A nanobody against a RelE/ParE family toxin

The target was a type II toxin-antitoxin system toxin of the RelE/ParE family, from Planctomycetia. The site lay toward its N-terminal end, where a strand runs beside a helical surface of hydrophobic and charged side chains. Every structure and binding effect described here was computed, and none was measured.

The target sequence: MKYEVVLSLEAVEDVLRITITSQAKAEVVKAAKQIQEALCDDPAGAGEHLSEGLYFIDREPLRGFYTIDKDEMTVEIVQVKLV

The starting nanobody: DVQLVESGGGLVQAGGSLRVSCAASGRDDDLDIMGWFRQAPGKEREFVAAINPSGGTTYYADSVKGRFTISRDSAKNTVYLQMNSLKPEDTAVYYCAANELDFKNAVHRERAYLYWGQGTQVTVSS

A model of the two together, with the target as the first chain:
Amino acid sequence: MKYEVVLSLEAVEDVLRITITSQAKAEVVKAAKQIQEALCDDPAGAGEHLSEGLYFIDREPLRGFYTIDKDEMTVEIVQVKLV
Amino acid sequence: DVQLVESGGGLVQAGGSLRVSCAASGRDDDLDIMGWFRQAPGKEREFVAAINPSGGTTYYADSVKGRFTISRDSAKNTVYLQMNSLKPEDTAVYYCAANELDFKNAVHRERAYLYWGQGTQVTVSS
Repeated sequence: MKYEVVLSLEAVEDVLRITITSQAKAEVVKAAKQIQEALCDDPAGAGEHLSEGLYFIDREPLRGFYTIDKDEMTVEIVQVKLV
Repeated sequence: DVQLVESGGGLVQAGGSLRVSCAASGRDDDLDIMGWFRQAPGKEREFVAAINPSGGTTYYADSVKGRFTISRDSAKNTVYLQMNSLKPEDTAVYYCAANELDFKNAVHRERAYLYWGQGTQVTVSS
């Protein structure tokens, strides 16, 4: 089963802001792609549970915060930060 | 480190056709989405079309579906917008936009694109 991974508008802006200010842009882009790929199969297992319905996953230098909708088979990344 | 250069704009009669091109250079092998926005005088810049080079997925604004076709020549890292059945309301500056990531559900938003060209004018006369 594959989940569709989407980013909220806030998460899109987070990734772009981090990319534009980074001295290692390629590593930021690579990490963002790795997060999206990791969440496609088993998003509950790929990351760590943080609070009610919220998870996070690290792919250095990024941490992605996401929710899982099992009924729609979607993962929404709602925020991205540097770690 | 990515530069986008548009070309092919010009003056064309209503009902006519025009093809605009966008050439990417620099670290352009990392681009996951390339596309077109346009801005008519006195209006907000709006999404036109985009293509995901690796998957071949294309996206179109409703106002251009069936009339415009976006395509890519991967050998030249160039994206084309073929515009057919042109109308005066298609008159605008057409901007190429690109990003390393295809945000899919946000592809129609300017803030999903990090790199921008300078624009090329398309004018459709009656």

Numbering runs sequentially along each chain, with no antibody scheme. At the start, the binder relied mostly on its CDR3 loop, with Leu101 against the target's Ala32 and Lys33 and Phe103 in a neighbouring hydrophobic patch. Each round was compared with the parent sequence, meaning the best design up to then.

The first round brought two CDR3 mutations, D102N and F103I, and together they were predicted to be beneficial for binding. Asp102 had only grazed the target's Gln36. In a shifted pose, Asn102 hydrogen-bonded to the target's Glu4, Val5 backbone and Gln36, lay against Val5 and Val6, and paired backbone to backbone with Leu7. Ile103 kept only the target's Val12 from the patch that Phe103 had covered, but the binder's Leu101 reached Leu7 and Val15, and its Lys104 formed a salt bridge with Glu4. A neutral amide plausibly suited this acidic strand better than a carboxylate, though neither mutation was tested alone. Both were carried forward.

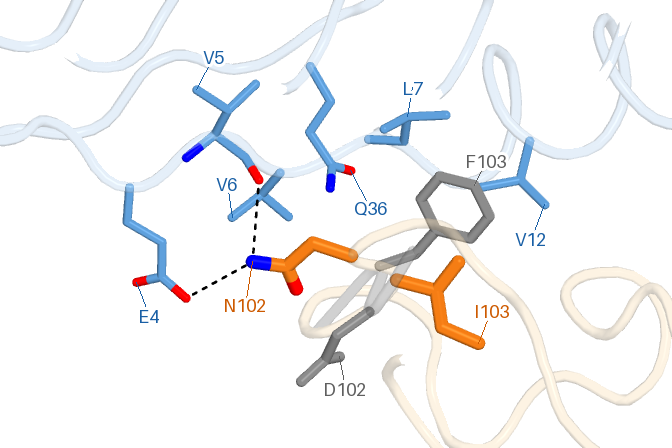
D102N and F103I near the target's Glu4 to Leu7, Val12 and Gln36, with the old binder laid onto the new pose, old side chains gray, new ones orange and target residues blue. The close-ups each come from a single predicted structure, whose polar contacts are dashed; the description keeps to bonds found in a majority of the models.

With L101W and A112L in round two, affinity was expected to decrease. Trp101 spread onto the target's Val12 and Leu16 but left Lys33, while Leu112 pressed on Leu9, Val12 and Leu16, where alanine had made only faint contact. The binder's Asn105 and Ala106 lost contacts. The two enlarged side chains may have crowded the same patch, and neither was kept.

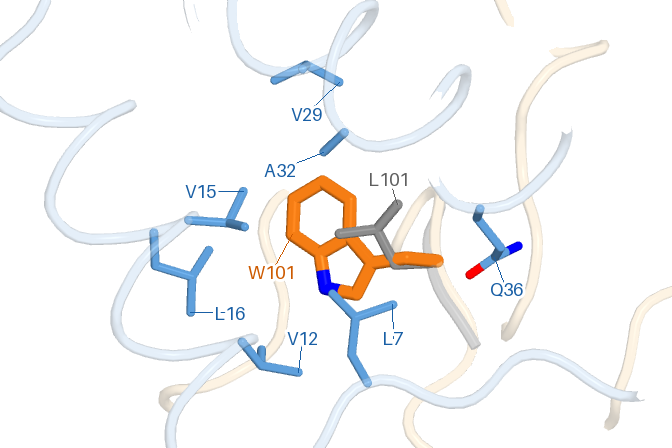
L101W among the target's Leu7, Val12, Val15, Leu16 and Ala32.

Swapping in R27G, in CDR1, left a nanobody predicted to bind about equally well. Neither arginine nor glycine touched the target consistently, so there was little to gain or lose. The parent sequence stayed as it was.

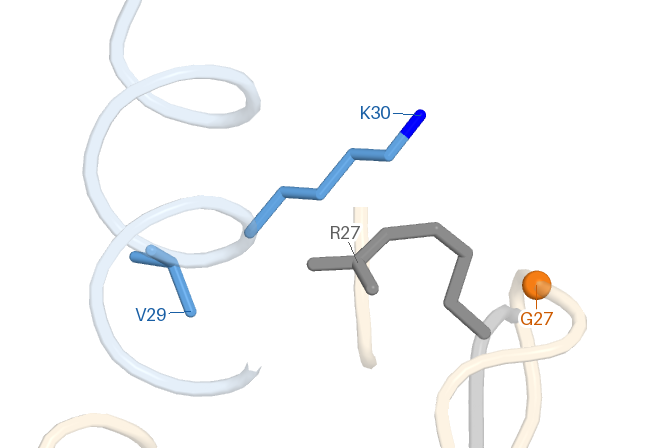
R27G with the target's Val29 and Lys30.

In round four, A112I lowered predicted binding sharply. Ala112 had sat at the fringe of the target's Leu9 and Val12, and with isoleucine no reliable pose emerged. A branched side chain may have been hard to accommodate, but there were no contacts to check that against. Alanine stayed.

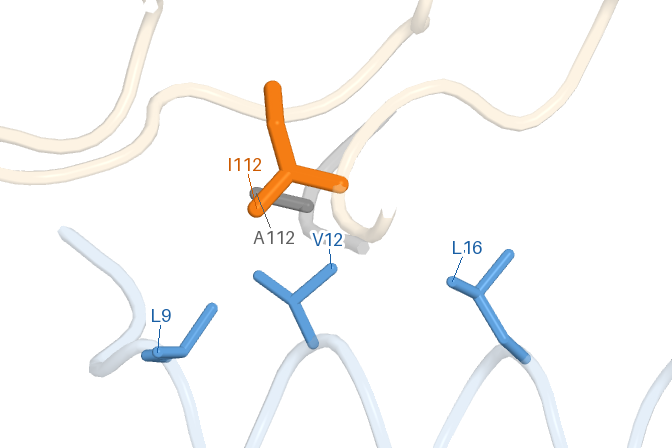
A112I with the target's Leu9, Val12 and Leu16.

Next came D32Y, in CDR1, which was modelled as beneficial for binding. In the parent sequence Asp32 only brushed the target's Gln36, and Tyr32 only brushed Glu4, so direct contact explained little. The gain may have been indirect: the binder's Asp30 formed a salt bridge with the target's Lys33 and its Glu100 settled against that lysine, although its Asn105 lost contacts. Tyr32 joined the parent sequence.

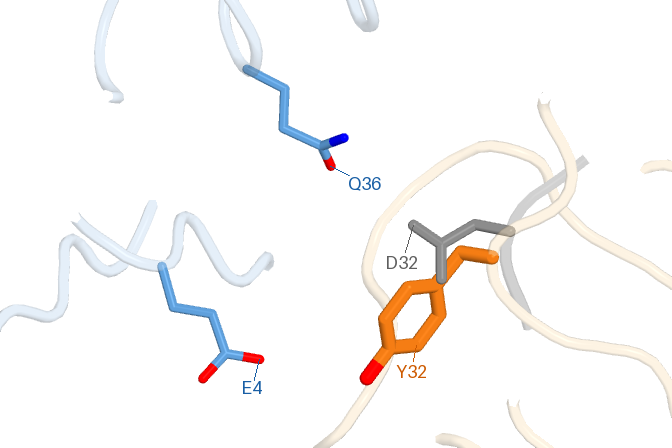
D32Y with the target's Glu4 and Gln36.

With R27E in round six, affinity was expected to increase. By now Arg27 lay near the target's Lys33, one positive charge beside another. Glu27 made no lasting contact, but the binder's Leu114 gained a backbone hydrogen bond to the target's Lys25, and its Tyr115 came to rest on the same residue. Relief of repulsion was a likely reason. Glycine had made no real difference, but it was tried when the arginine showed no such close approach. Glu27 was carried forward.

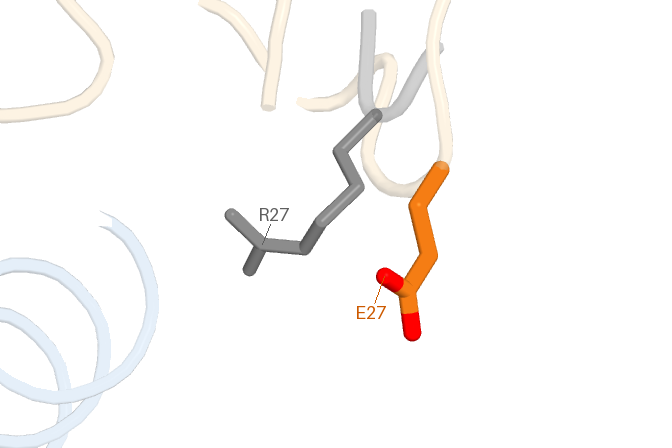
R27E, with the old binder laid onto the new pose and no target residue near enough to be drawn.

Swapping in L101F and K104S together gave a much weaker predicted binder. Phe101 kept leucine's partners and added the target's Val29, but Ser104 gave up the salt bridge to Glu4. The binder's Leu114 and Tyr115 also came away from the target's Lys25. This round alone could not apportion the loss, and both mutations were dropped.

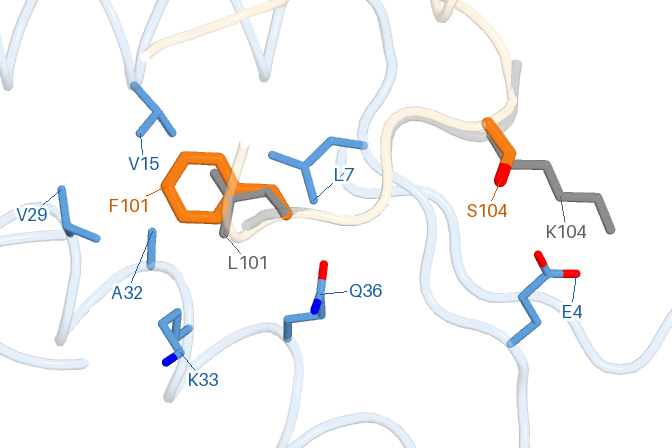
L101F and K104S with the target's Glu4, Leu7, Val15, Val29, Ala32 and Lys33.

In round eight, L101F by itself lowered predicted binding steeply. Phenylalanine touched the same target residues as leucine: Leu7, Val15, Ala32 and Lys33. Next door, however, the binder's Glu100 lost its contact with Val29 and its salt bridge to Lys33, and its Leu114 lost the hydrogen bond to Lys25. The rigid ring probably fitted the hollow less well and disturbed the surrounding loop. Leucine was retained.

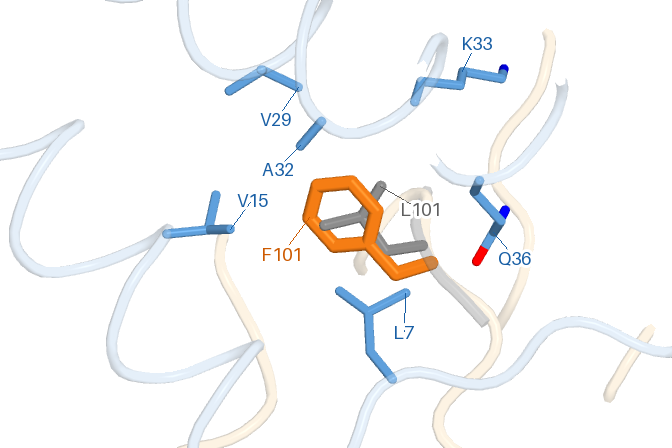
L101F among the target's Leu7, Val15, Val29, Ala32 and Lys33.

L114V, near the end of CDR3, was predicted to be detrimental to binding. Leu114 had rested on the target's Leu16 and Val29 while its backbone bonded to Lys25. Valine, a carbon shorter, seemed unable to reach and held no stable contact, and the binder's Tyr115 left Lys25 as well. The mutation was set aside.

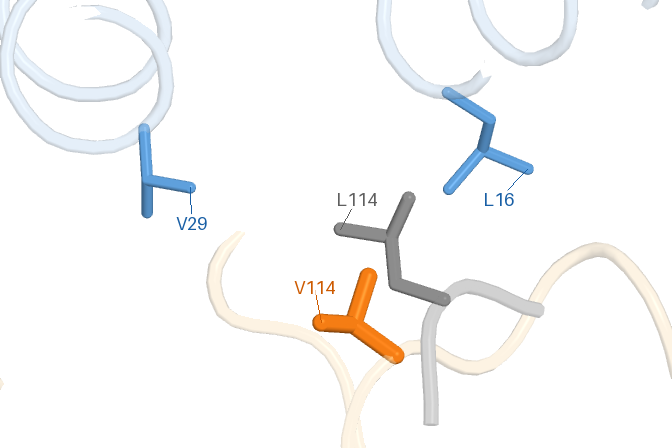
L114V with the target's Leu16 and Val29.

With L101V and N102H in round ten, affinity was expected to fall a long way. The pair replaced both the leucine between the target's strand and helices and the asparagine bonded along that strand, and the complex could not be modelled with confidence. A shorter hydrophobe and a bulkier polar ring could each have been responsible. Neither was kept.

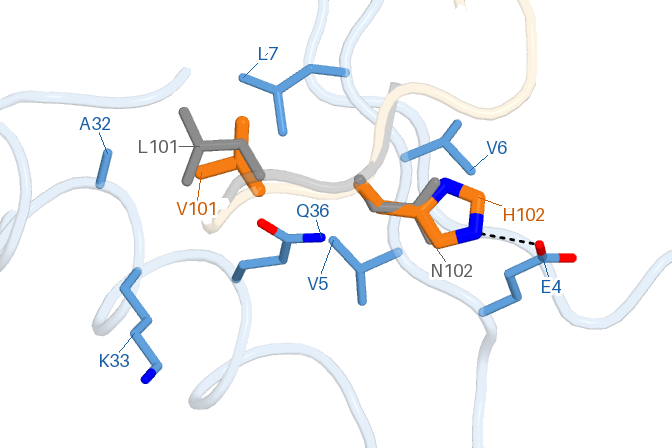
L101V and N102H with the target's Glu4 to Leu7, Ala32, Lys33 and Gln36.

Swapping in N99L left a far weaker binder in the prediction. Asn99 had scarcely touched the target's Val12, yet the leucine variant had no dependable pose. The contacts did not explain this, though the asparagine may have helped to shape CDR3. It remained in the parent sequence.

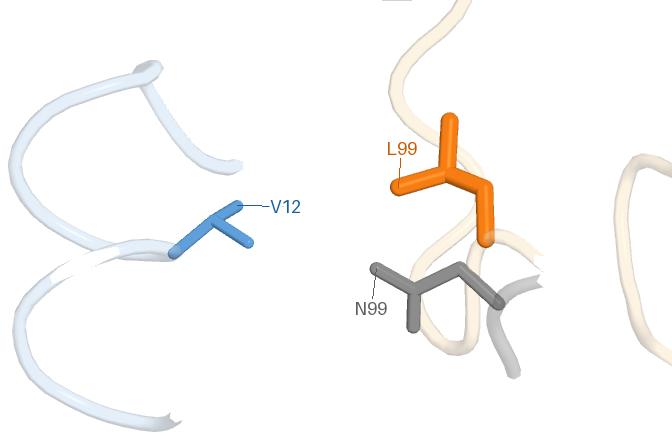
N99L with the target's Val12, the variant laid onto the earlier design's pose.

In round twelve, K104S alone lowered predicted binding greatly. Lysine had paired with the target's Glu4, whereas the short, uncharged serine only skimmed Glu4 and Val6. The binder's Glu100 salt bridge and its contacts with the target's Lys25 went too, suggesting that the lysine helped to anchor the whole loop. Each mutation from round seven was therefore costly on its own, and Lys104 stayed.

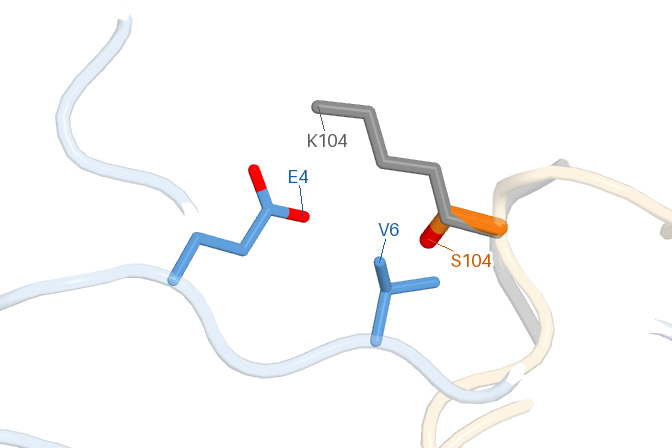
K104S with the target's Glu4 and Val6.

The pairing of A112I with L114M was predicted to be strongly detrimental. Ile112 leaned on the target's Val12, while Met114 kept Leu16 but lost Val29 and the hydrogen bond to Lys25. Farther off, the binder's Asn102 lost part of its hold on the target's strand. The share due to methionine was unclear, and the pair was discarded.

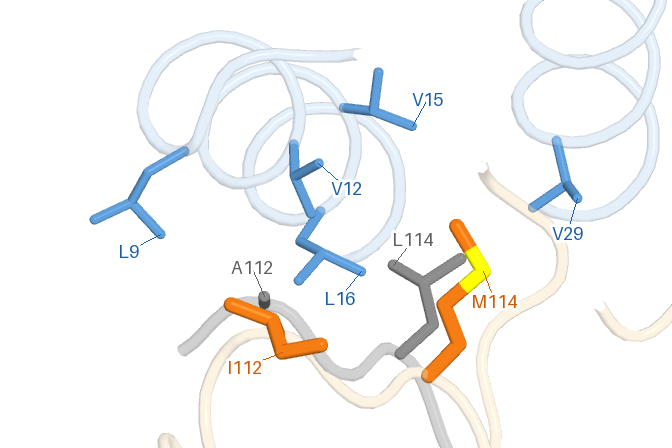
A112I and L114M with the target's Leu9, Val12, Val15, Leu16 and Val29.

With A112I alone, now on a different parent sequence from round four, affinity was expected to drop steeply. This time there was a pose to inspect. Isoleucine met the target's Val12, but the binder's Leu114 and Tyr115 lost their contacts with Lys25, as though the added bulk had levered that end of the loop away. Ala112 remained.

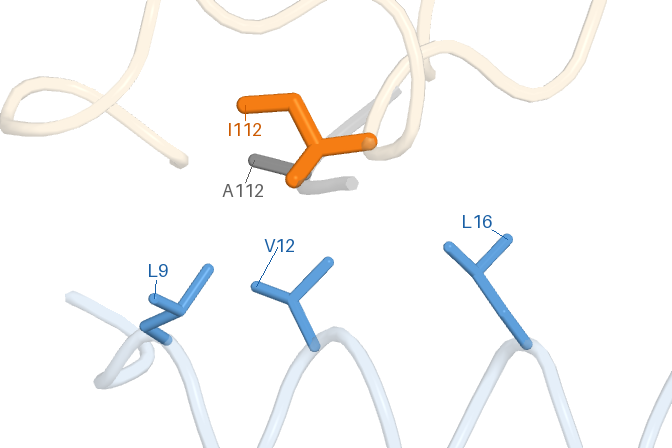
A112I beside the target's Leu9, Val12 and Leu16.

Swapping in A112L produced a much weaker predicted binder. Leucine reached the target's Val12 and Leu16, but the binder's Glu100 lost Val29 and its salt bridge to Lys33, and its Leu101 also left Lys33. The binder's Asp30 ended up near the like-charged Glu37 of the target. Since leucine and isoleucine both fared poorly, size seemed to matter more than branching, and the parent sequence was unchanged.

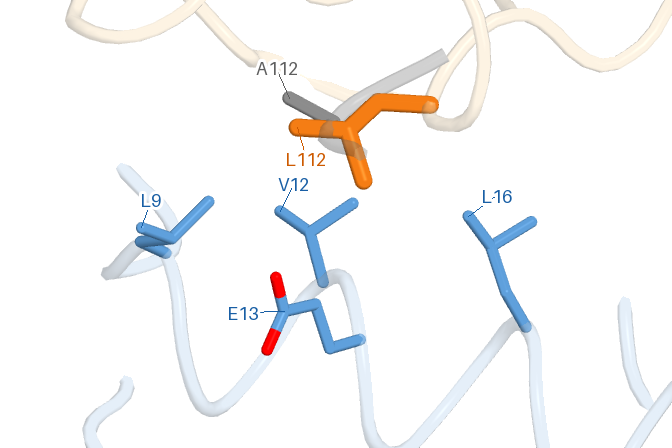
A112L with the target's Leu9, Val12, Glu13 and Leu16.

In round sixteen, L114W lowered predicted binding. Tryptophan kept the target's Val29 and reached Val12 and Val15, but gave up Leu16 and the hydrogen bond to Lys25. The binder's Leu101 lost Val15, perhaps displaced by the large ring. With valine apparently too short and tryptophan too bulky, Leu114 stayed.

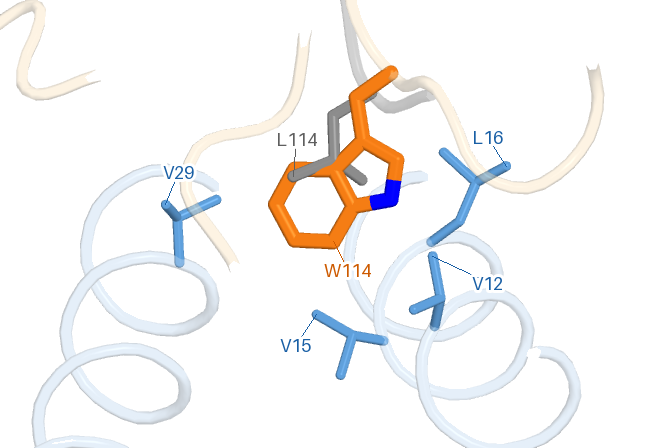
L114W with the target's Val12, Val15, Leu16 and Val29.

D30W in CDR1, together with E100D in CDR3, was predicted to be detrimental. Asp30 had been only loosely touching the target's Lys33, and Trp30 found no regular partner. Asp100 still lay against Lys33 and gained a backbone hydrogen bond to Gln36, but lacked glutamate's salt bridge and its contact with Val29. The binder's contacts with Lys25 also disappeared. Shorter reach at position 100 was a plausible cause, though it was not isolated, and neither mutation was kept.

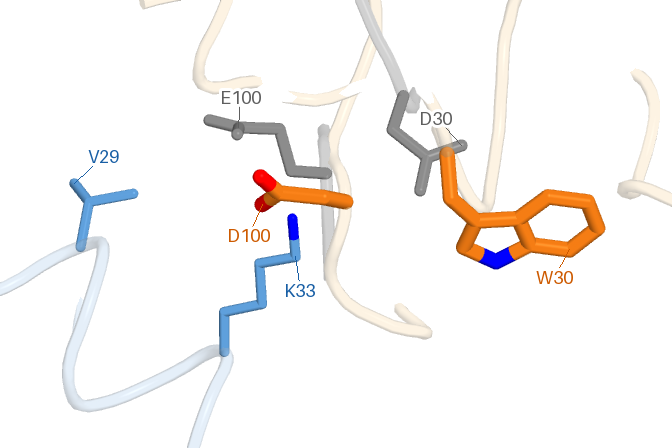
D30W and E100D with the target's Val29 and Lys33.

The best design overall was the one from round six, carrying R27E, D32Y, D102N and F103I. It was predicted to bind far better than the start, with moderate confidence in the modelled interface.

Its sequence: DVQLVESGGGLVQAGGSLRVSCAASGEDDDLYIMGWFRQAPGKEREFVAAINPSGGTTYYADSVKGRFTISRDSAKNTVYLQMNSLKPEDTAVYYCAANELNIKNAVHRERAYLYWGQGTQVTVSS

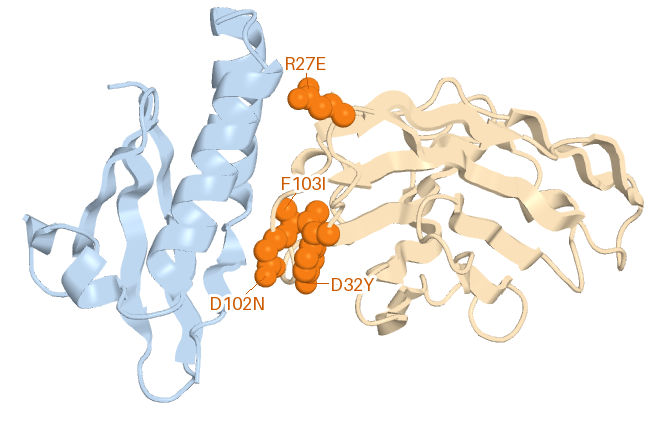
The whole final complex, with the target pale blue, the binder pale orange and the side chains that differ from the start as orange spheres.

For this target, the predictions favored an interface carried by CDR3. Along the target's strand, they favored a neutral, hydrogen-bonding asparagine at binder position 102, which arrived with isoleucine at 103, and a lysine at 104 to pair with the target's Glu4. On the hydrophobic surface they favored medium-sized aliphatic side chains: the binder's Leu101 against Leu7, Val15 and Ala32, and its Leu114 against Leu16 and Val29, with Tyr115 resting on the target's Lys25. Around the target's Lys33 they favored acidic residues, with the binder's Glu100 and Asp28 forming salt bridges and glutamate replacing arginine at 27. Tyrosine at 32 and asparagine at 99 were preferred for reasons that direct contacts did not reveal.

The changes to avoid, by these predictions, were aromatic rings at binder positions 101 and 114, a shortened side chain at 114, loss of the lysine at 104, and a bulky replacement for alanine at 112. Larger side chains often touched more of the target locally, while the binder lost contacts elsewhere along the loop.